# Recognizing an Arginine-Rich Strand Surface with an Antibody Fv

A surface built from strands and loops poses a mixed chemical problem: its backbone offers hydrogen bonds of strict geometry, while its arginines combine positive charge with long, flexible stems. The target here, a helix-turn-helix protein from Streptomyces, presents such a site.

Target sequence: MPDTPELWTRDEVADYLGIAPGSVRKQMSRWGIHRHDTIRHPDSGRALARYPVDQIRERQAARPGSGARTDLA

Starting antibody Fv: VH: EVQLVQSGAEVKKPGASVKVSCKASGYNITDSSMHWVRQAPGQGLEWIGGILNYSRSTYYRRKFQGRVTMTADTSTSTVYMELSSLRSEDTAVYYCAREDSDSSYRGLSLKYWGQGTLVTVSS VL: DVQVTQSPSSLSASVGDRVTITCRSSQSLLSDDGKNFLSWYLHKPGKAPQLLIYDASNRESGVPDRFSGSGSGTDFTLTISSLQPEDFATYYCLQHVQPPLTFGQGTKVEIK

In silico complex, binder last:
Amino acid sequence: MPDTPELWTRDEVADYLGIAPGSVRKQMSRWGIHRHDTIRHPDSGRALARYPVDQIRERQAARPGSGARTDLA
Amino acid sequence: EVQLVQSGAEVKKPGASVKVSCKASGYNITDSSMHWVRQAPGQGLEWIGGILNYSRSTYYRRKFQGRVTMTADTSTSTVYMELSSLRSEDTAVYYCAREDSDSSYRGLSLKYWGQGTLVTVSS
Amino acid sequence: DVQVTQSPSSLSASVGDRVTITCRSSQSLLSDDGKNFLSWYLHKPGKAPQLLIYDASNRESGVPDRFSGSGSGTDFTLTISSLQPEDFATYYCLQHVQPPLTFGQGTKVEIK
């Protein structure tokens, strides 16, 4: 079993999905994807949630029209 | 079982330095952040600073910047807080406290606490 | 910096009373993943502080059912439903969303 799963912060999830960062929590909730852990930003010390990348990729691949969107937000 | 054991009480004169240790057992100190909190007589709890497990960055409350240094020795699972230029108002019980590393089901909290170290600064 | 203010600063109550302590934050403690970075602690003389409540409302393991937390964002409440003699202590809230971590000034609960 992997010791450290691949994880994304909210902003990385937003970039991957092409959505606003403020929409990430709602999208994770819709997909039943729970945050994996919380870390502290090395510069600010602010708490950051991280999400499991494999689950996000799986759900994105299953979306109708996934990959059809090409706009930059 | 997570335990934090602190070094013993210290008596210091104004202008001296003190270095308090916090030895962790039951976990790797790189797994979570360690914080230092004090309580002066008749006062509330006051956060001093912390050393982040992941990046080893340190954060100090502004009033302590320039006087406090927090370090970690992973080989001995021990975190240190050194406070210099001691004043009588630095008399307090000093605690180390560890954040819970399992954040999947709980938010961050100061779940584990050392027993406290009394530092007395008197002339 | 994020400031937290507790109310009241002290109170006296009888065994069996319902006690309510409030904590108000100058900024939202709700993280971008929906967790409230607000925790409650009990502190007795000569002992280390003890975690009671995390994520605003989750009771830590081994904490009696009479302790409960509520609230979100900036306004939070700790409730002791039926005060017991061992509940004489000072209670603190802590914001830990970002440094500097800040405690409330404390609420001293005295048993009549």

Structures and binding changes alike are a model's computed view of each interface, not measurements. Antibody residues are marked HC (heavy chain) or LC (light chain), and unmarked residues belong to the target. Numbering is sequential along each chain.

## 1. HC E99->Q / LC G34->Y

The prediction for HC E99->Q / LC G34->Y is a loss of binding. In the starting design, HC E99 of CDR-H3 forms a salt bridge with R40, while LC G34 only grazes R25. The variant cannot be placed reliably on the target. Neutralizing the glutamate is a plausible cause, although the bulky tyrosine may contribute. The start remains the working design.

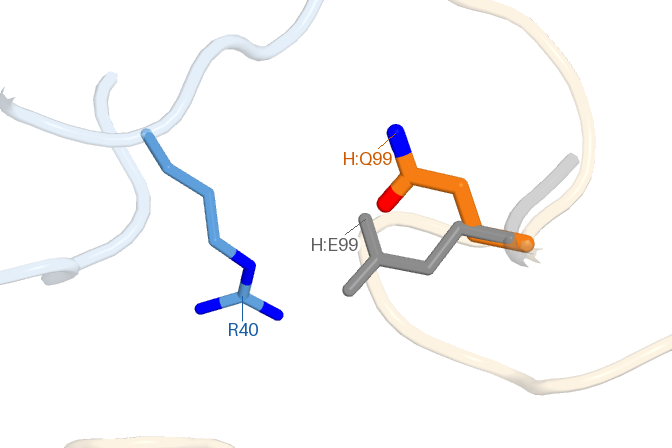
HC E99->Q near R40, with the variant laid onto the earlier pose (old side chain gray, new one orange, target residues blue). Here and below, any dashes link polar atoms that lie close in one sampled model; the discussion ignores those that don't recur across predictions.

## 2. LC F37->D

With LC F37->D, predicted binding decreases. The CDR-L1 phenylalanine rests against T38 and A47, whereas the aspartate variant has no dependable modelled pose. A carboxylate, costly to strip of water, probably suits these methyl-bearing residues poorly. The mutation is dropped.

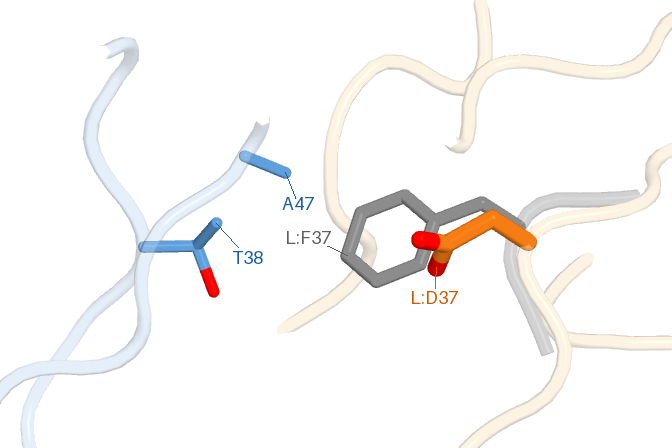
LC F37->D beside T38 and A47, with the variant laid onto the earlier pose.

## 3. HC D102->G

Carrying HC D102->G, the modelled complex appears far more stable than the working design's. The CDR-H3 aspartate has no consistent partner, but the glycine backbone hydrogen-bonds to R35 and to the backbone of T38. HC E99 also gains packing against R40, and HC L108 against A47. Removing an unpaired charge may let the loop settle against the strand. The mutation is kept.

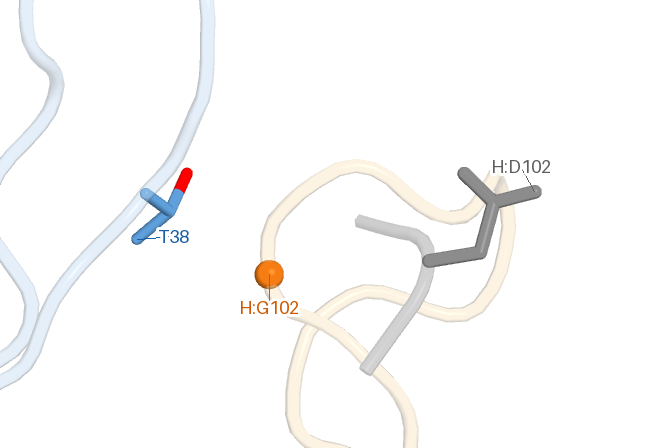
HC D102->G beside T38, with the old binder laid onto the new pose.

## 4. LC Q98->K / LC L101->F

For LC Q98->K / LC L101->F, we expect weaker binding. In CDR-L3, LC Q98 hydrogen-bonds to R46, and lysine replaces that bond with a like charge close to the arginine. LC F101 meets R40 more fully than leucine does, but HC E99 loses its packing there. Repulsion is a likely cause, though the mutations are not separated. Neither is retained.

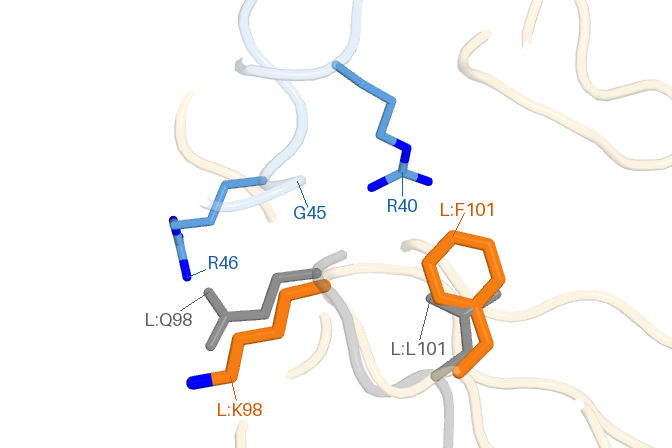
LC Q98->K / LC L101->F with R40, G45 and R46.

## 5. LC H96->L

The computed verdict on LC H96->L is essentially no change in binding. This position hydrogen-bonds to R40 through its backbone, and leucine preserves the bond, which may explain the tolerance. The working design keeps histidine.

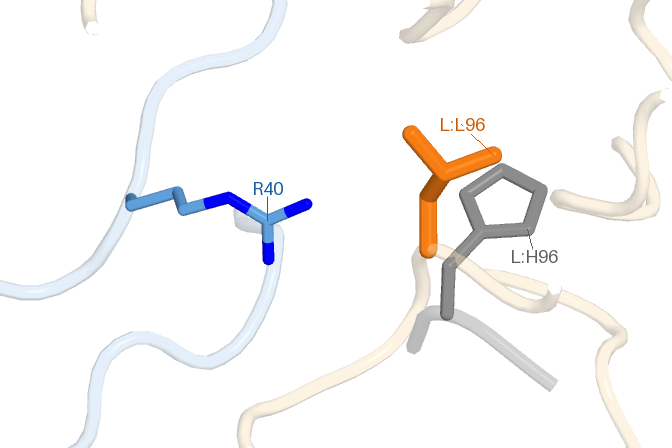
LC H96->L next to R40.

## 6. LC F37->L / LC P99->L

Predicted binding increases with LC F37->L / LC P99->L. LC P99 lies against G45; leucine keeps that contact, reaches R40 and adds a main-chain hydrogen bond with G45, plausibly through the amide hydrogen that proline lacks. LC L37 only brushes A47. Elsewhere, HC Y54 settles on I39, while HC G102 loses its bonds to R35 and T38. The contacts point toward LC L99 without isolating its effect. Both mutations are carried forward.

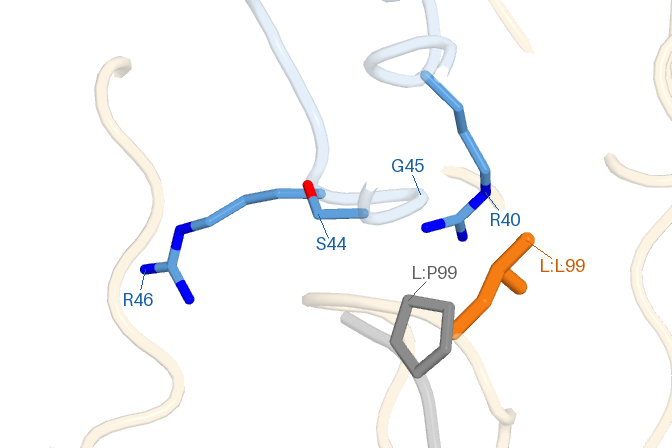
LC P99->L among R40, S44, G45 and R46.

## 7. LC D33->Y

With LC D33->Y, the modelled complex appears about as stable as before. Aspartate contacts R35 and A49 and forms a salt bridge with the arginine. Tyrosine gives up the bridge but spreads across R35, T38 and A49, so broader packing may offset the lost charge pair. The aspartate stays.

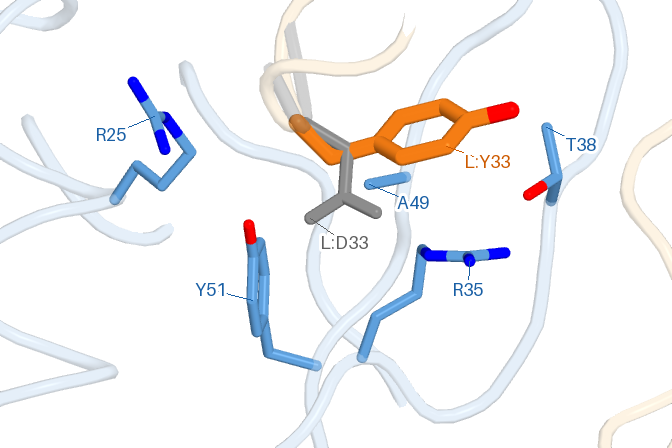
LC D33->Y with R25, R35, T38, A49 and Y51.

## 8. LC H96->L / LC Q98->E

The LC H96->L / LC Q98->E variant is expected to bind more strongly than the working design. Glutamate still lies along R46 and turns glutamine's hydrogen bond into a salt bridge, while LC L96 maintains the backbone bond to R40. HC N53 also gains a bond to the T38 backbone. Since the leucine alone is neutral in the earlier background of step 5, glutamate is the likelier contributor. Both join the working design.

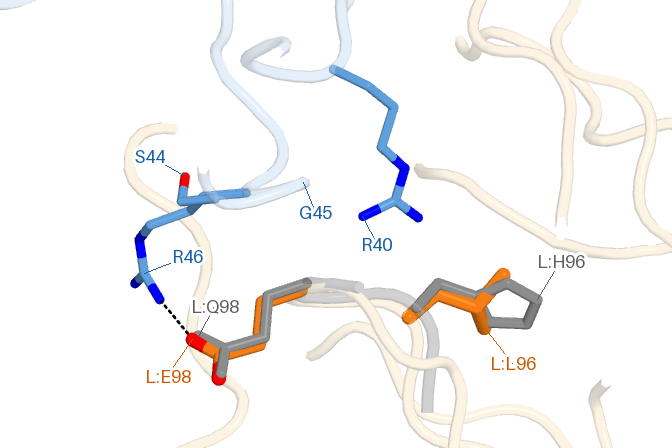
LC H96->L / LC Q98->E with R40, S44, G45 and R46.

## 9. LC D32->W

The prediction for LC D32->W is a large loss of binding. Aspartate sits against R10, on a target helix, and hydrogen-bonds to the A49 backbone. Tryptophan does neither and merely skims A47, L48 and A49, while neighboring LC D33 loses its packing on A49. The indole seems a poor substitute for a compact hydrogen-bond acceptor, and it is set aside.

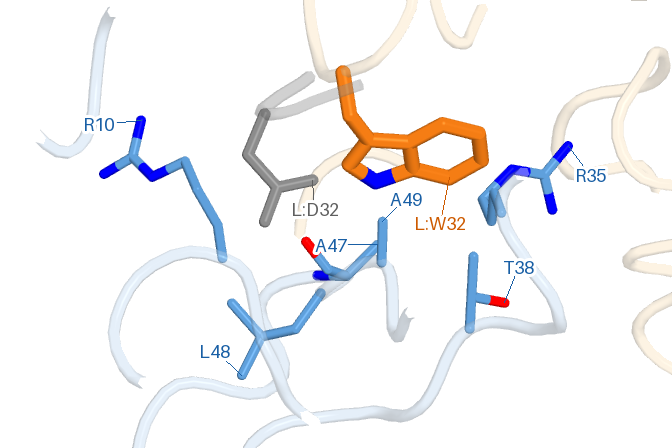
LC D32->W with R10, R35, T38, A47, L48 and A49.

## 10. HC S101->T / LC L37->P

Computed binding falls sharply with HC S101->T / LC L37->P. Threonine gains a backbone hydrogen bond to R35, which serine only grazes, and proline loses leucine's faint contact with A47. These small changes do not explain the result. Proline might distort CDR-L1, but neither mutation is tested alone, and both are dropped.

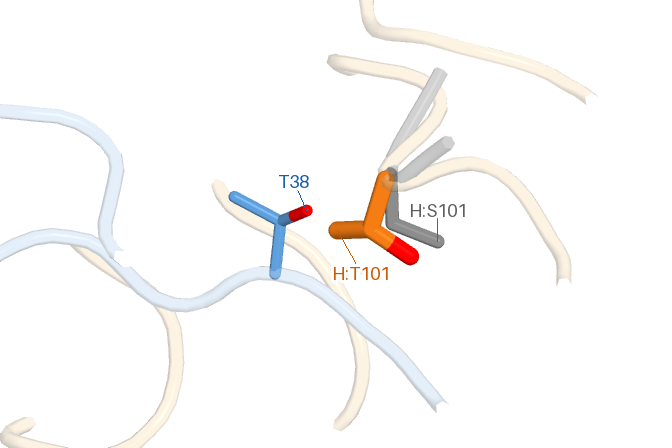
HC S101->T beside T38.

## 11. HC N53->E / LC D32->A

Carrying HC N53->E / LC D32->A, the predicted complex appears far less stable. HC N53 in CDR-H2 hydrogen-bonds to the backbone of T38 and R40, whereas glutamate finds no lasting partner. LC A32 still touches R10 but loses the bond to A49. HC Y54 also leaves I39 and R50. The lost bonds to the target backbone may outweigh a new salt bridge between HC D31 and R50. The working design is unchanged.

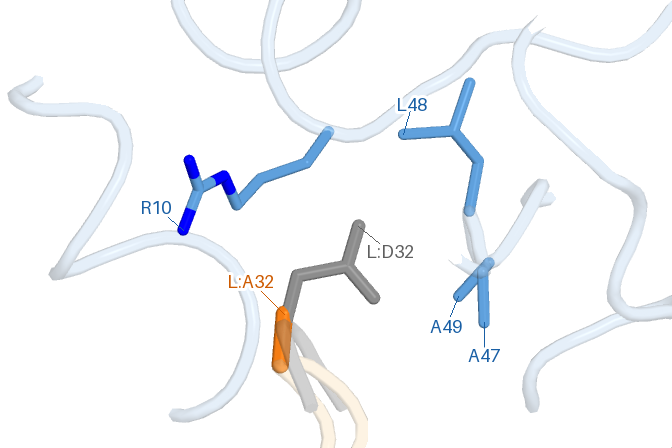
LC D32->A with R10, A47, L48 and A49.

## 12. HC G102->Y / LC E98->V

For HC G102->Y / LC E98->V, we expect binding on par with the working design's. Valine stays against R46 without the salt bridge, tyrosine brushes H36 where glycine brushes R35, and HC S101 gains a main-chain bond with T38. Opposing effects may cancel. Still, the tolerance for tyrosine suggests that step 3 owes more to removing aspartate than to glycine's small size. Neither mutation is adopted.

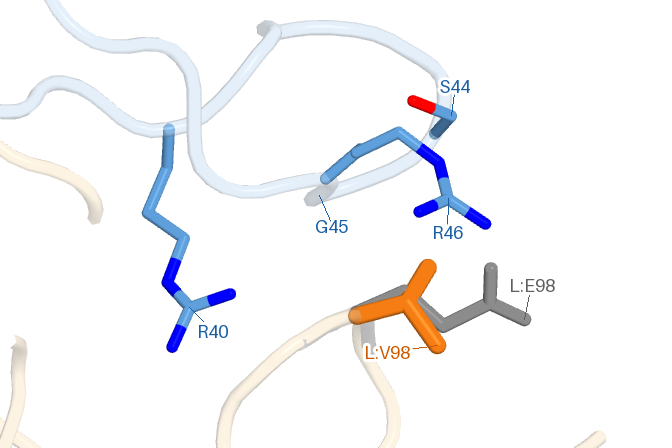
LC E98->V with R40, S44, G45 and R46.

## 13. LC G34->N

The computed verdict on LC G34->N is no appreciable change in binding. Asparagine rests on R25, which glycine hardly reaches, and LC D32 gains contact with L48. This extra packing apparently adds little, and glycine remains.

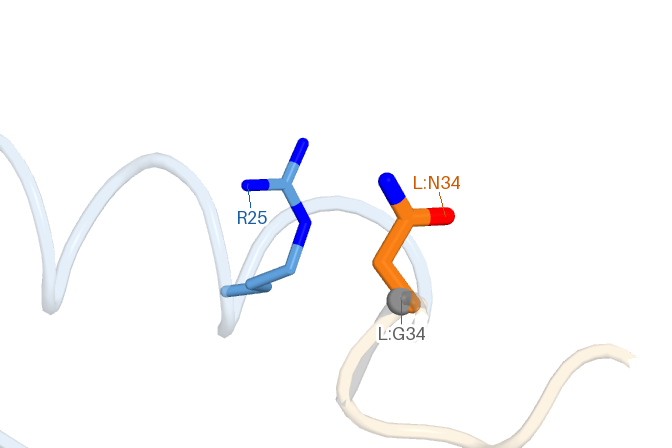
LC G34->N next to R25.

## 14. HC E99->D / HC L108->D

Predicted binding decreases with HC E99->D / HC L108->D. HC D99, a methylene shorter than glutamate, loses the salt bridge with R40. HC D108 trades leucine's packing on T38 for a salt bridge with R35, and HC N53 loses its bond to T38. The placement of charge seems to matter more than its amount. Both mutations are discarded.

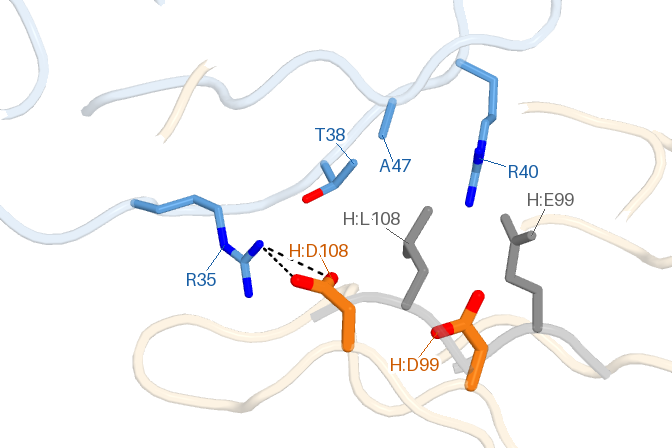
HC E99->D / HC L108->D with R35, T38, R40 and A47.

## 15. HC Y105->P

Carrying HC Y105->P, the modelled complex appears more stable. Tyrosine makes only glancing contact with H34 and R35, and proline with R35. Nearby, however, HC S101 gains a main-chain bond with T38 and the HC G102 backbone bonds to R35 and T38, while HC S103 loses its bond to R35. Proline may act indirectly, holding CDR-H3 in a shape that fits the strand. It is kept.

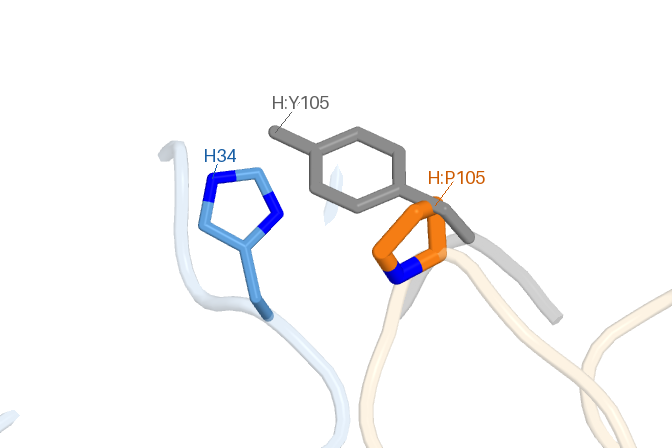
HC Y105->P near H34.

## What the target asks of a binder

The best design overall carries HC D102->G / HC Y105->P / LC F37->L / LC H96->L / LC Q98->E / LC P99->L, and its predicted binding is far stronger than the start's.

Final sequence: VH: EVQLVQSGAEVKKPGASVKVSCKASGYNITDSSMHWVRQAPGQGLEWIGGILNYSRSTYYRRKFQGRVTMTADTSTSTVYMELSSLRSEDTAVYYCAREDSGSSPRGLSLKYWGQGTLVTVSS VL: DVQVTQSPSSLSASVGDRVTITCRSSQSLLSDDGKNLLSWYLHKPGKAPQLLIYDASNRESGVPDRFSGSGSGTDFTLTISSLQPEDFATYYCLQLVELPLTFGQGTKVEIK

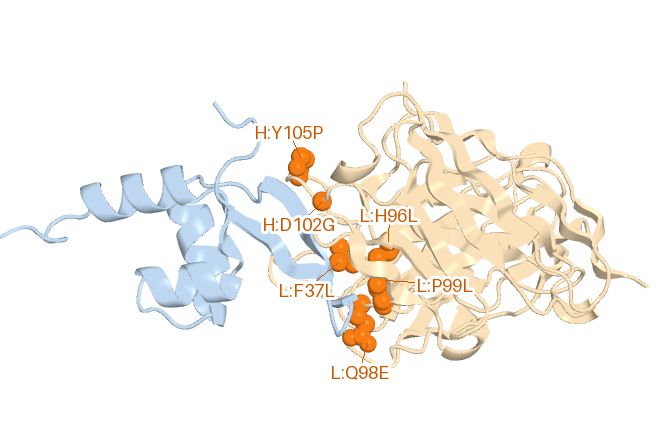
The whole final complex, with the target pale blue, the binder pale orange and side chains that differ from the start as orange spheres.

The predictions favor a binder that satisfies the target's backbone. HC N53 and LC D32 use short polar side chains to bond to T38 and A49, while HC S101, HC S104, LC V97 and LC L99 pair main chain to main chain with T38, R35, A47 and G45, respectively. An uncharged residue at HC 102 and proline at HC 105 appear to support this fit.

They also favor well-placed acids: glutamate at HC 99 to reach R40, and probably at LC 98 facing R46, although that salt bridge seems replaceable, as does the one from LC D33 to R35. Hydrophobic packing comes from HC L108 on T38, HC Y54 on I39, and HC L52 and LC L99 on R40. LC 34 and LC 96 tolerate the substitutions tried.

The predictions disfavor aspartate at HC 102 or LC 37 and tryptophan at LC 32. Less certainly, since the evidence comes from paired mutations, they argue against lysine facing R46, proline at LC 37, shortening or neutralizing HC E99, and giving up the hydrogen bonds of HC N53.